User: A tryptophan followed by two prolines marks a loop in the site on this target, a GNAT acetyltransferase domain protein from Chitinophaga. The binder is a three-helix miniprotein.

Target: MQTSRLHLIFCKLEYFEALLHGPQHLAELLAIKIPEHWPPYTELVLVAYDKLRNHPELDGWFFYLVVHKTDRTLIGTGGFKSLPDANGVVEVGYEVQEDYREQGYGTELLEALIDYAFAHAAVTEVIAHTLEEYNATVKVLQKCGLTFAGSMPTDDEPLWRWSLRREVYERKVITQTEKILS

Starting binder: DEKEELARLIRRFGREAGELAGQRILVRDFKDYLRERLDRVAPDDEELHREFRRAVREVARAMAEAGRR

Computed backbone of the complex, before any changes:
Amino acid sequence: MQTSRLHLIFCKLEYFEALLHGPQHLAELLAIKIPEHWPPYTELVLVAYDKLRNHPELDGWFFYLVVHKTDRTLIGTGGFKSLPDANGVVEVGYEVQEDYREQGYGTELLEALIDYAFAHAAVTEVIAHTLEEYNATVKVLQKCGLTFAGSMPTDDEPLWRWSLRREVYERKVITQTEKILS
Amino acid sequence: DEKEELARLIRRFGREAGELAGQRILVRDFKDYLRERLDRVAPDDEELHREFRRAVREVARAMAEAGRR
Repeated sequence: MQTSRLHLIFCKLEYFEALLHGPQHLAELLAIKIPEHWPPYTELVLVAYDKLRNHPELDGWFFYLVVHKTDRTLIGTGGFKSLPDANGVVEVGYEVQEDYREQGYGTELLEALIDYAFAHAAVTEVIAHTLEEYNATVKVLQKCGLTFAGSMPTDDEPLWRWSLRREVYERKVITQTEKILS
Repeated sequence: DEKEELARLIRRFGREAGELAGQRILVRDFKDYLRERLDRVAPDDEELHREFRRAVREVARAMAEAGRR
């Protein structure tokens, strides 16, 4: 999927396989630059690879590489925790590397993921979880229309839950369309 | 053995917290994998569960610090 400045590439098995041989193999395969500190160590990549390999239904519903079109550089990652659940809920996440923060890429990236999710009729709600801290990530979530939905106690630290329901999303899209046409 | 390998993975996860801090999606997926495996392989090992919770907190702290930049 594409935005004005970003190419969101679903990390299919071929790309995970390239990463397992070293990031230079993925860089060559996609003709992009990859930051020296990415990816994390092999076990993380292998676990993600095995998950997708064993669950082909996750196609489109897992890990995305975020490429800056002009710079031809991997600047972040994003995606979904899993398929829509029985209630139509999907969980989204993203990360933008430090050098590309505060330039609207987080908002652009998250809006694209939200649009992708709600393009599927089964999806009723997009959620996210954050640390209990007001920061740039929270600002991006709010800018994309997610609202606070409660604290989530965990076995390690509490998380904040954020939510965007389809009806709220559809109202925002209608308003943006009216603005463009006016 | 399987429990010993899991303990090694948990300790490395906590130890590498700073390196992991910009990598939210893969880190979260790996954390969930470790949790599932811990609950299956060593459900009664309180010490290993404590080590896991500590590692998760170390990673969460590192991610919070990186997010402030």

Reply: Every structure and outcome here is computed, and none has been checked by experiment.

User: Binder R28, in helix 2, forms a salt bridge with target E91. Would R28N likely weaken the binder's hold?

Reply: Unlikely; the predicted hold tightens, making this the best design so far. N28 has no steady target contact, while binder L26 shifts from target P40 to L44 and binder V56 gains target E157. The bridge seems dispensable, though the contacts don't clearly explain the gain.

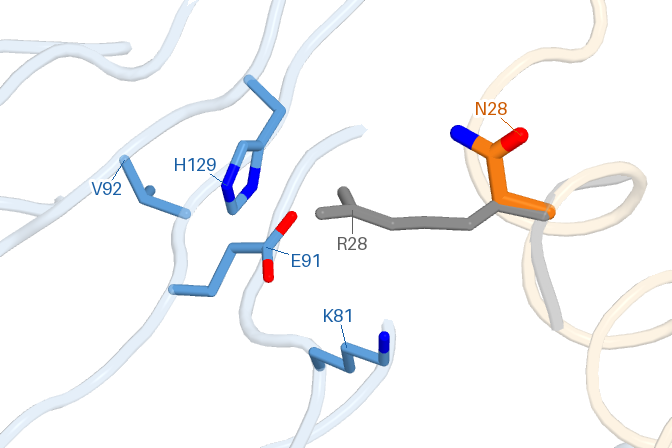
R28N near target K81, E91 and H129, with the old side chain gray, the new one orange and target residues blue. These views use one predicted model apiece and draw its polar contacts as dashes; some don't hold up in repeat predictions, and the text doesn't count them.

User: Binder L9, in helix 1, grazes target E43, and L26, in helix 2, rests on target L44 and F63. Can L9Y/L26I out-bind the best design so far?

Reply: No, it is predicted to fall far short. Y9 packs against E43, and I26 adds target V45 and A48. Branching near the backbone may suit this hydrophobic patch poorly, but either replacement could be responsible.

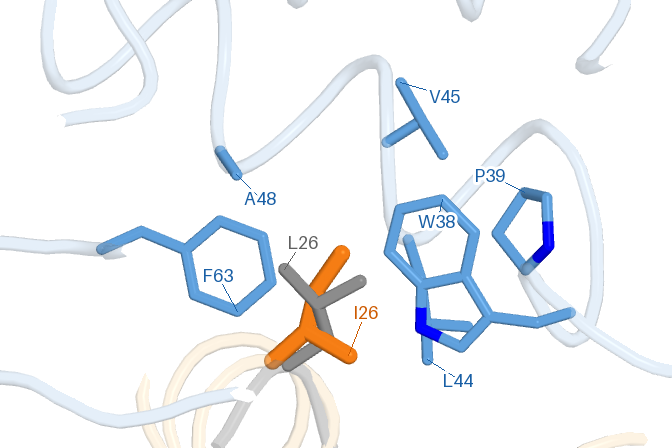
L26I among target L44, V45, A48 and F63.

User: Binder Y33, in helix 2, lies against target V47, and R57, in helix 3, skims target D156. Any binding penalty from Y33V/R57H?

Reply: Yes, a large predicted penalty. Both contacts persist, but binder L26 loses target L44 and binder V56 loses target E157. Valine may cover V47 less well than a ring, although H57 could share the blame.

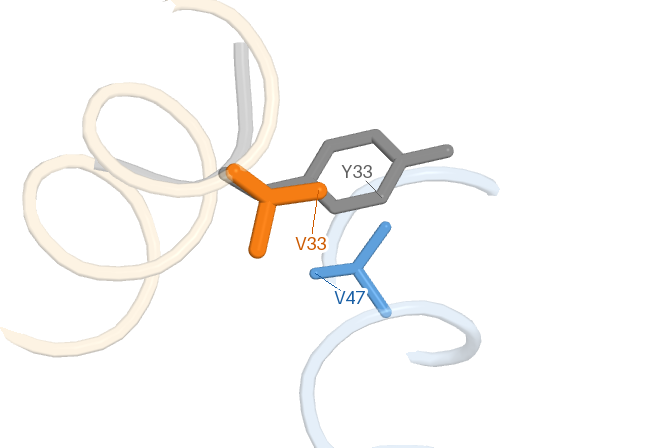
Y33V beside target V47.

User: Binder N28 has no steady partner on the target. Does N28A make a better or a worse binder?

Reply: A worse one, in the model. A28 also lacks a partner, and binder L26 slips off target L44. Asparagine may help position helix 2, but direct contacts don't explain the preference.

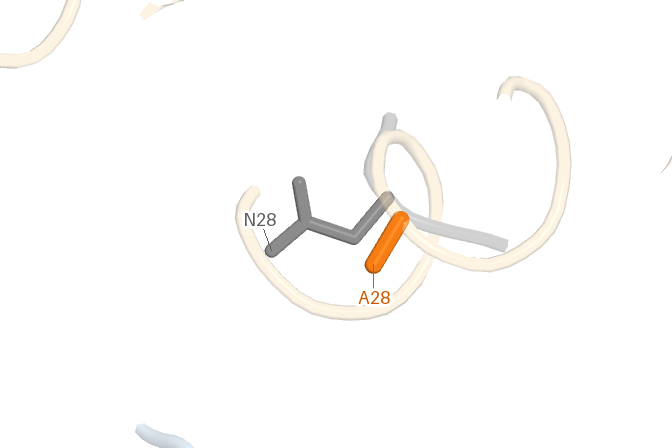
N28A, with no target residue close enough to draw.

User: Binder F13, in helix 1, brushes target Y41, and F30, in helix 2, sits on target E43, L44 and V47. Would F13L/F30Y likely compromise the hold?

Reply: Unlikely; the predicted hold stays about the same, and the pair is not kept. L13 still brushes Y41, and Y30 adds Y41 to the ring's partners. Lost contacts, including binder R35's salt bridge to target D156, may offset that.

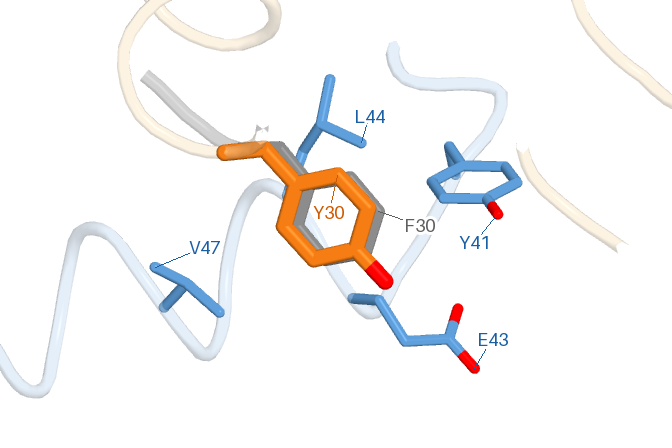
F30Y against target Y41, E43, L44 and V47.

User: In the binder's loop, G22 lightly touches target E95. Q23 packs against target W38 and P40, and hydrogen-bonds to W38 and, through backbone, E95. Can G22I/Q23M beat the best design so far?

Reply: No, its predicted binding falls far short. The model cannot place it confidently, so its contacts are unknown. The turn may need glycine's flexibility, a polar side chain at 23, or both.

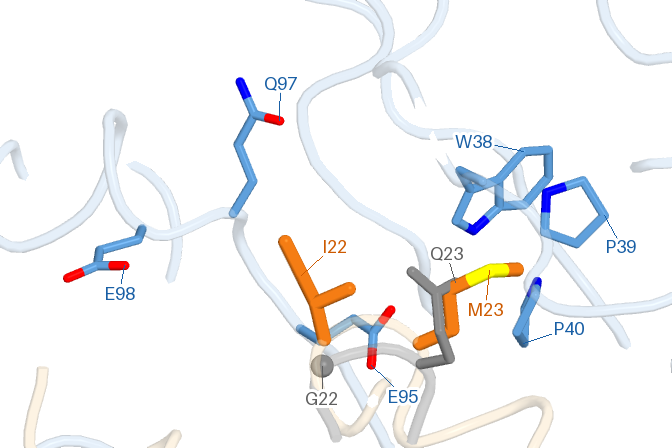
G22I/Q23M laid onto the earlier design's pose, near target W38, P40 and E95.

User: Binder F30 rests on target E43, L44 and V47, and R35, also in helix 2, pairs with target D156. Any cost to binding from F30Y/R35E?

Reply: Yes, the model predicts a cost. Y30 keeps the same partners, while E35 puts a negative charge beside D156. Repulsion in place of a salt bridge is the likely cause, though the pair doesn't isolate it.

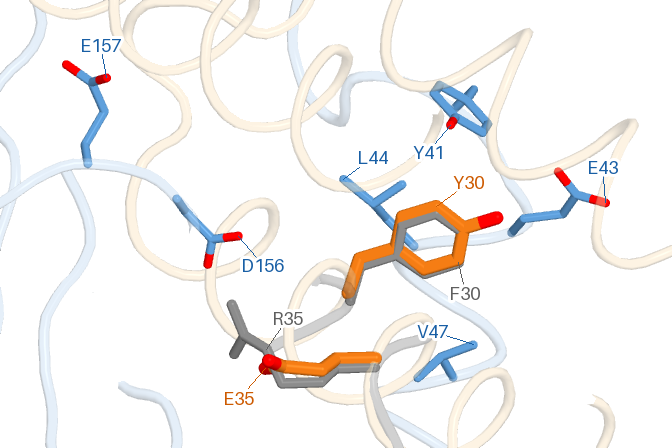
F30Y/R35E with target E43, L44, V47 and D156.

User: Binder Y33 covers target V47. Is the binder better or worse with Y33I alone?

Reply: Far worse, by prediction. I33 still touches V47, but the binder's far end loses contacts with target E98 and R101. Valine and isoleucine both branch near the backbone, which helices tend to disfavor, and both lack the broad ring that this position seems to want.

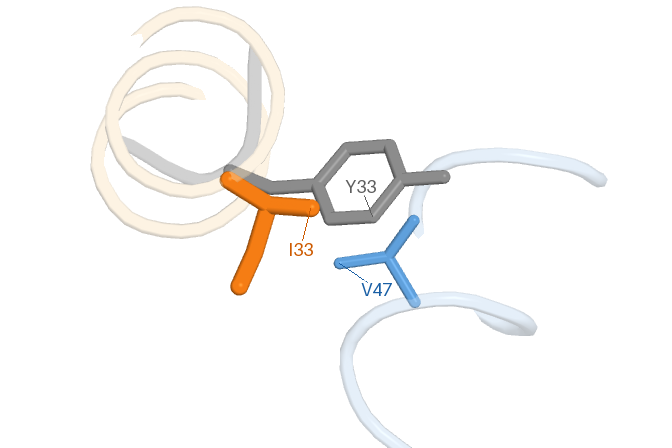
Y33I beside target V47.

User: Binder L9 grazes target E43, and Q23 meets target W38, P40 and E95. Would L9R/Q23H likely loosen the hold?

Reply: Unlikely; the modelled hold tightens, and this becomes the best design so far. R9 forms a salt bridge with E43. H23 hydrogen-bonds to the backbone of target H37 and packs along W38, P39 and P40. Charge pairing and a polar ring against this loop could both help, and neither can claim sole credit.

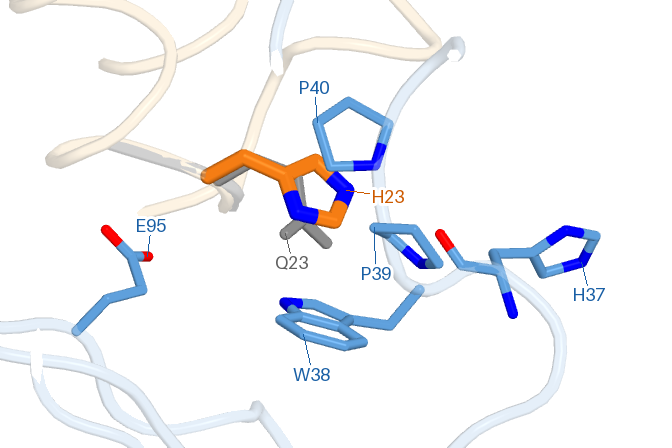
Q23H beside target H37, W38, P39 and P40.

User: Binder E16, in helix 1, leans on target Y41. Can E16P out-bind the best design so far?

Reply: No, it falls short in the prediction. P16 has no steady target contact, and binder K31 loses its salt bridge to target E157. Proline lacks the amide hydrogen a helix needs, so it probably distorts helix 1 too.

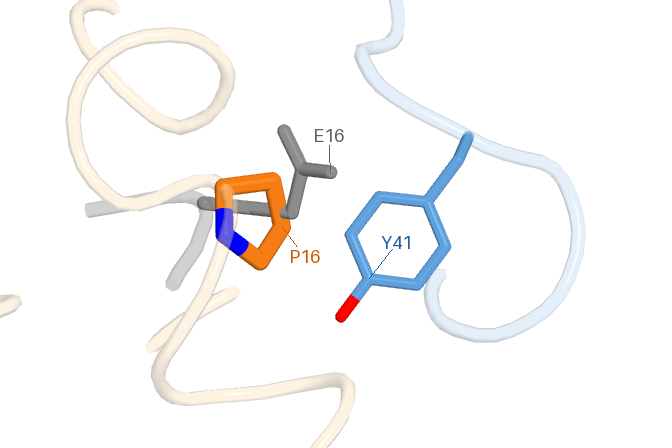
E16P near target Y41.

User: Binder R9 pairs with target E43, and K31, in helix 2, with target E157. Any binding penalty from R9K/K31M?

Reply: Yes, a computed penalty. K9 preserves its salt bridge, whereas neutral M31 loses steady contact with the target. That points toward position 31, though lysine may also be a poorer fit at 9.

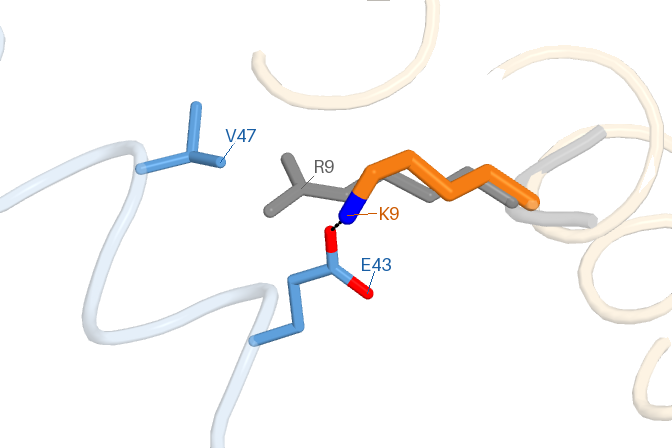
R9K near target E43 and V47.

User: In binder helix 3, A64 skims target L131 and E133, and G67 skims target R101. Does A64G/G67D make a better or a worse binder?

Reply: Neither; predicted binding stays comparable, and the pair is set aside. G64 still grazes L131, and D67 grazes R101 without a salt bridge. These marginal contacts may matter little, or the effects may cancel.

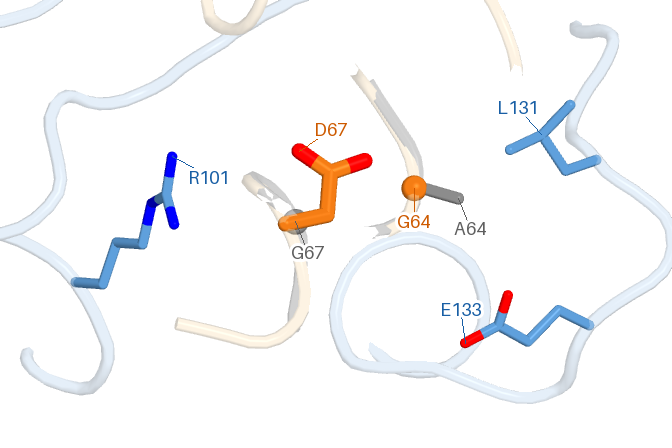
A64G/G67D near target R101, L131 and E133.

User: Binder R12, in helix 1, lies on target Y41, and A64 skims target L131 and E133. Would R12L/A64K likely compromise the hold?

Reply: Yes, the predicted hold weakens. L12 touches target E43 instead of Y41. K64 packs against L131 and bridges to target E157, but binder K31 loses its own bridge there. The lysines may compete, and leucine may suit the Y41 and E43 surface less than arginine.

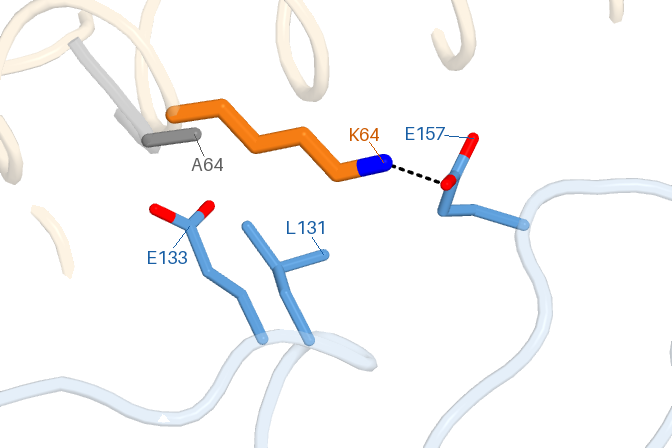
A64K near target L131, E133 and E157.

User: Binder F30 sits on target E43, L44 and V47, and G67 grazes target R101. Can F30Y/G67D outdo the best design so far?

Reply: Yes, the model says it can, and it takes over that place. Y30 keeps the same partners, and D67 lightly touches R101 and target N135. A hydroxyl near E43 and an acid near R101 are plausible fits, but the contacts hardly change. Each has appeared in a tied pair, so the gain may depend on context.

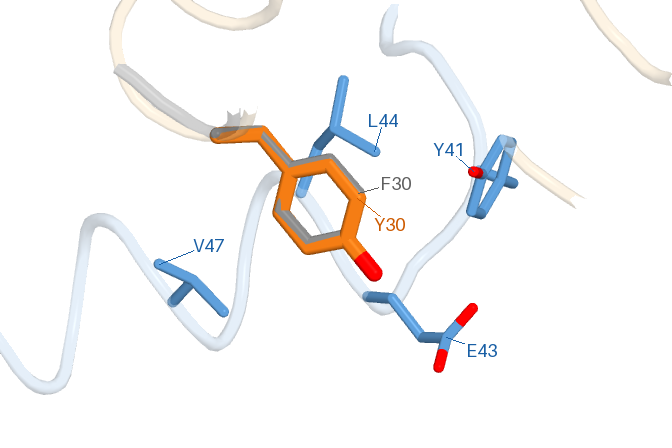
F30Y beside target Y41, E43, L44 and V47.

User: Binder R12 now both rests on target Y41 and bridges to E43. Any binding penalty from R12Y?

Reply: Yes, a penalty is predicted. Y12 keeps Y41 but loses the bridge, and binder E16 and L20 come away from Y41. As the design with L12 also hints, this position seems to favor a long, positive side chain.

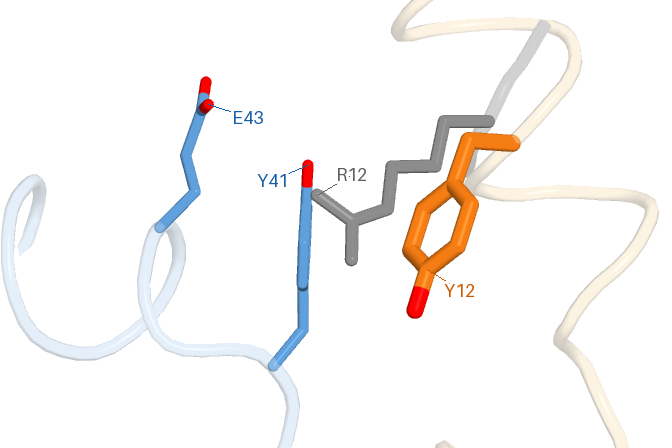
R12Y beside target Y41 and E43.

User: Binder I25, in helix 2, nestles against target F63, T77, G78, G93 and Y94, while terminal R69 brushes target E98 and R101. Is the binder better or worse with I25A/R69G?

Reply: Worse, as modelled. A25 reaches only F63, and G69 just grazes E98. Underfilling the hollow over the target's strands is the likelier cause, though R69G may contribute.

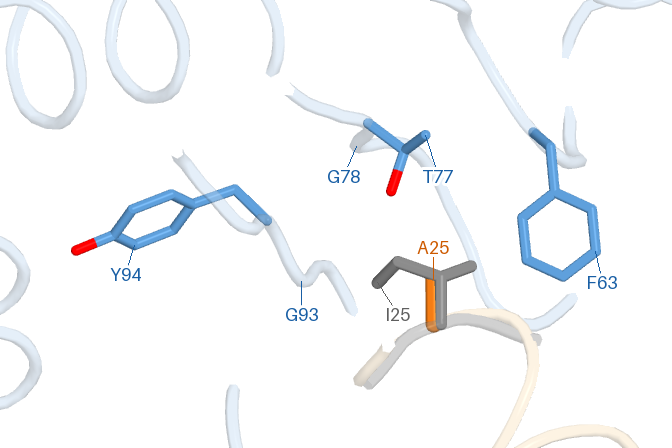
I25A facing target F63, T77, G78, G93 and Y94.

User: Which design is best overall, and what does this target want?

Reply: The best carries L9R/Q23H/R28N/F30Y/G67D. It has a confidently modelled interface and is predicted to bind far better than the start.

Final binder: DEKEELARRIRRFGREAGELAGHRILVNDYKDYLRERLDRVAPDDEELHREFRRAVREVARAMAEADRR

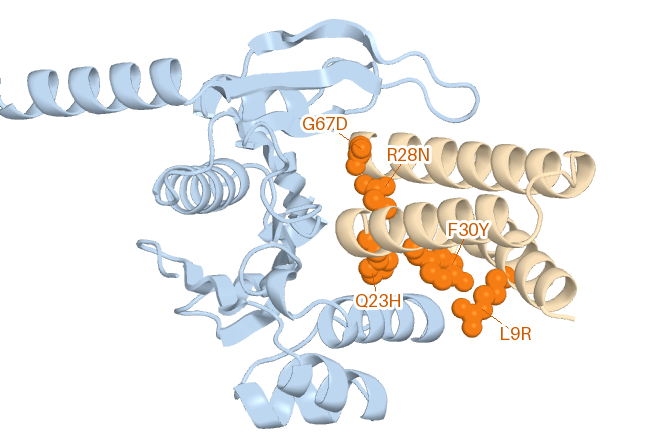
The final complex, with the target pale blue, the binder pale orange and side chains that differ from the start as orange spheres.

The predictions favor a hydrophobic center on binder helix 2: I25 filling the hollow by target F63, L26 on target P40 and F63, and aromatic rings at 30 and 33 over target L44 and V47. Beside it, they favor binder G22 and a polar ring, H23, against the target's W38 loop.

Around that center they favor positive side chains facing target acids: binder R9 and R12 at E43, K31 at E157, and R35 at D156. Binder N28 is preferred to arginine or alanine for reasons the contacts leave open.

They disfavor valine or isoleucine at binder position 33, proline at 16 and tyrosine at 12. On the weaker evidence of paired replacements, they also disfavor an acid at 35, a small residue at 25, isoleucine at 26 and hydrophobic replacements at 22 and 23.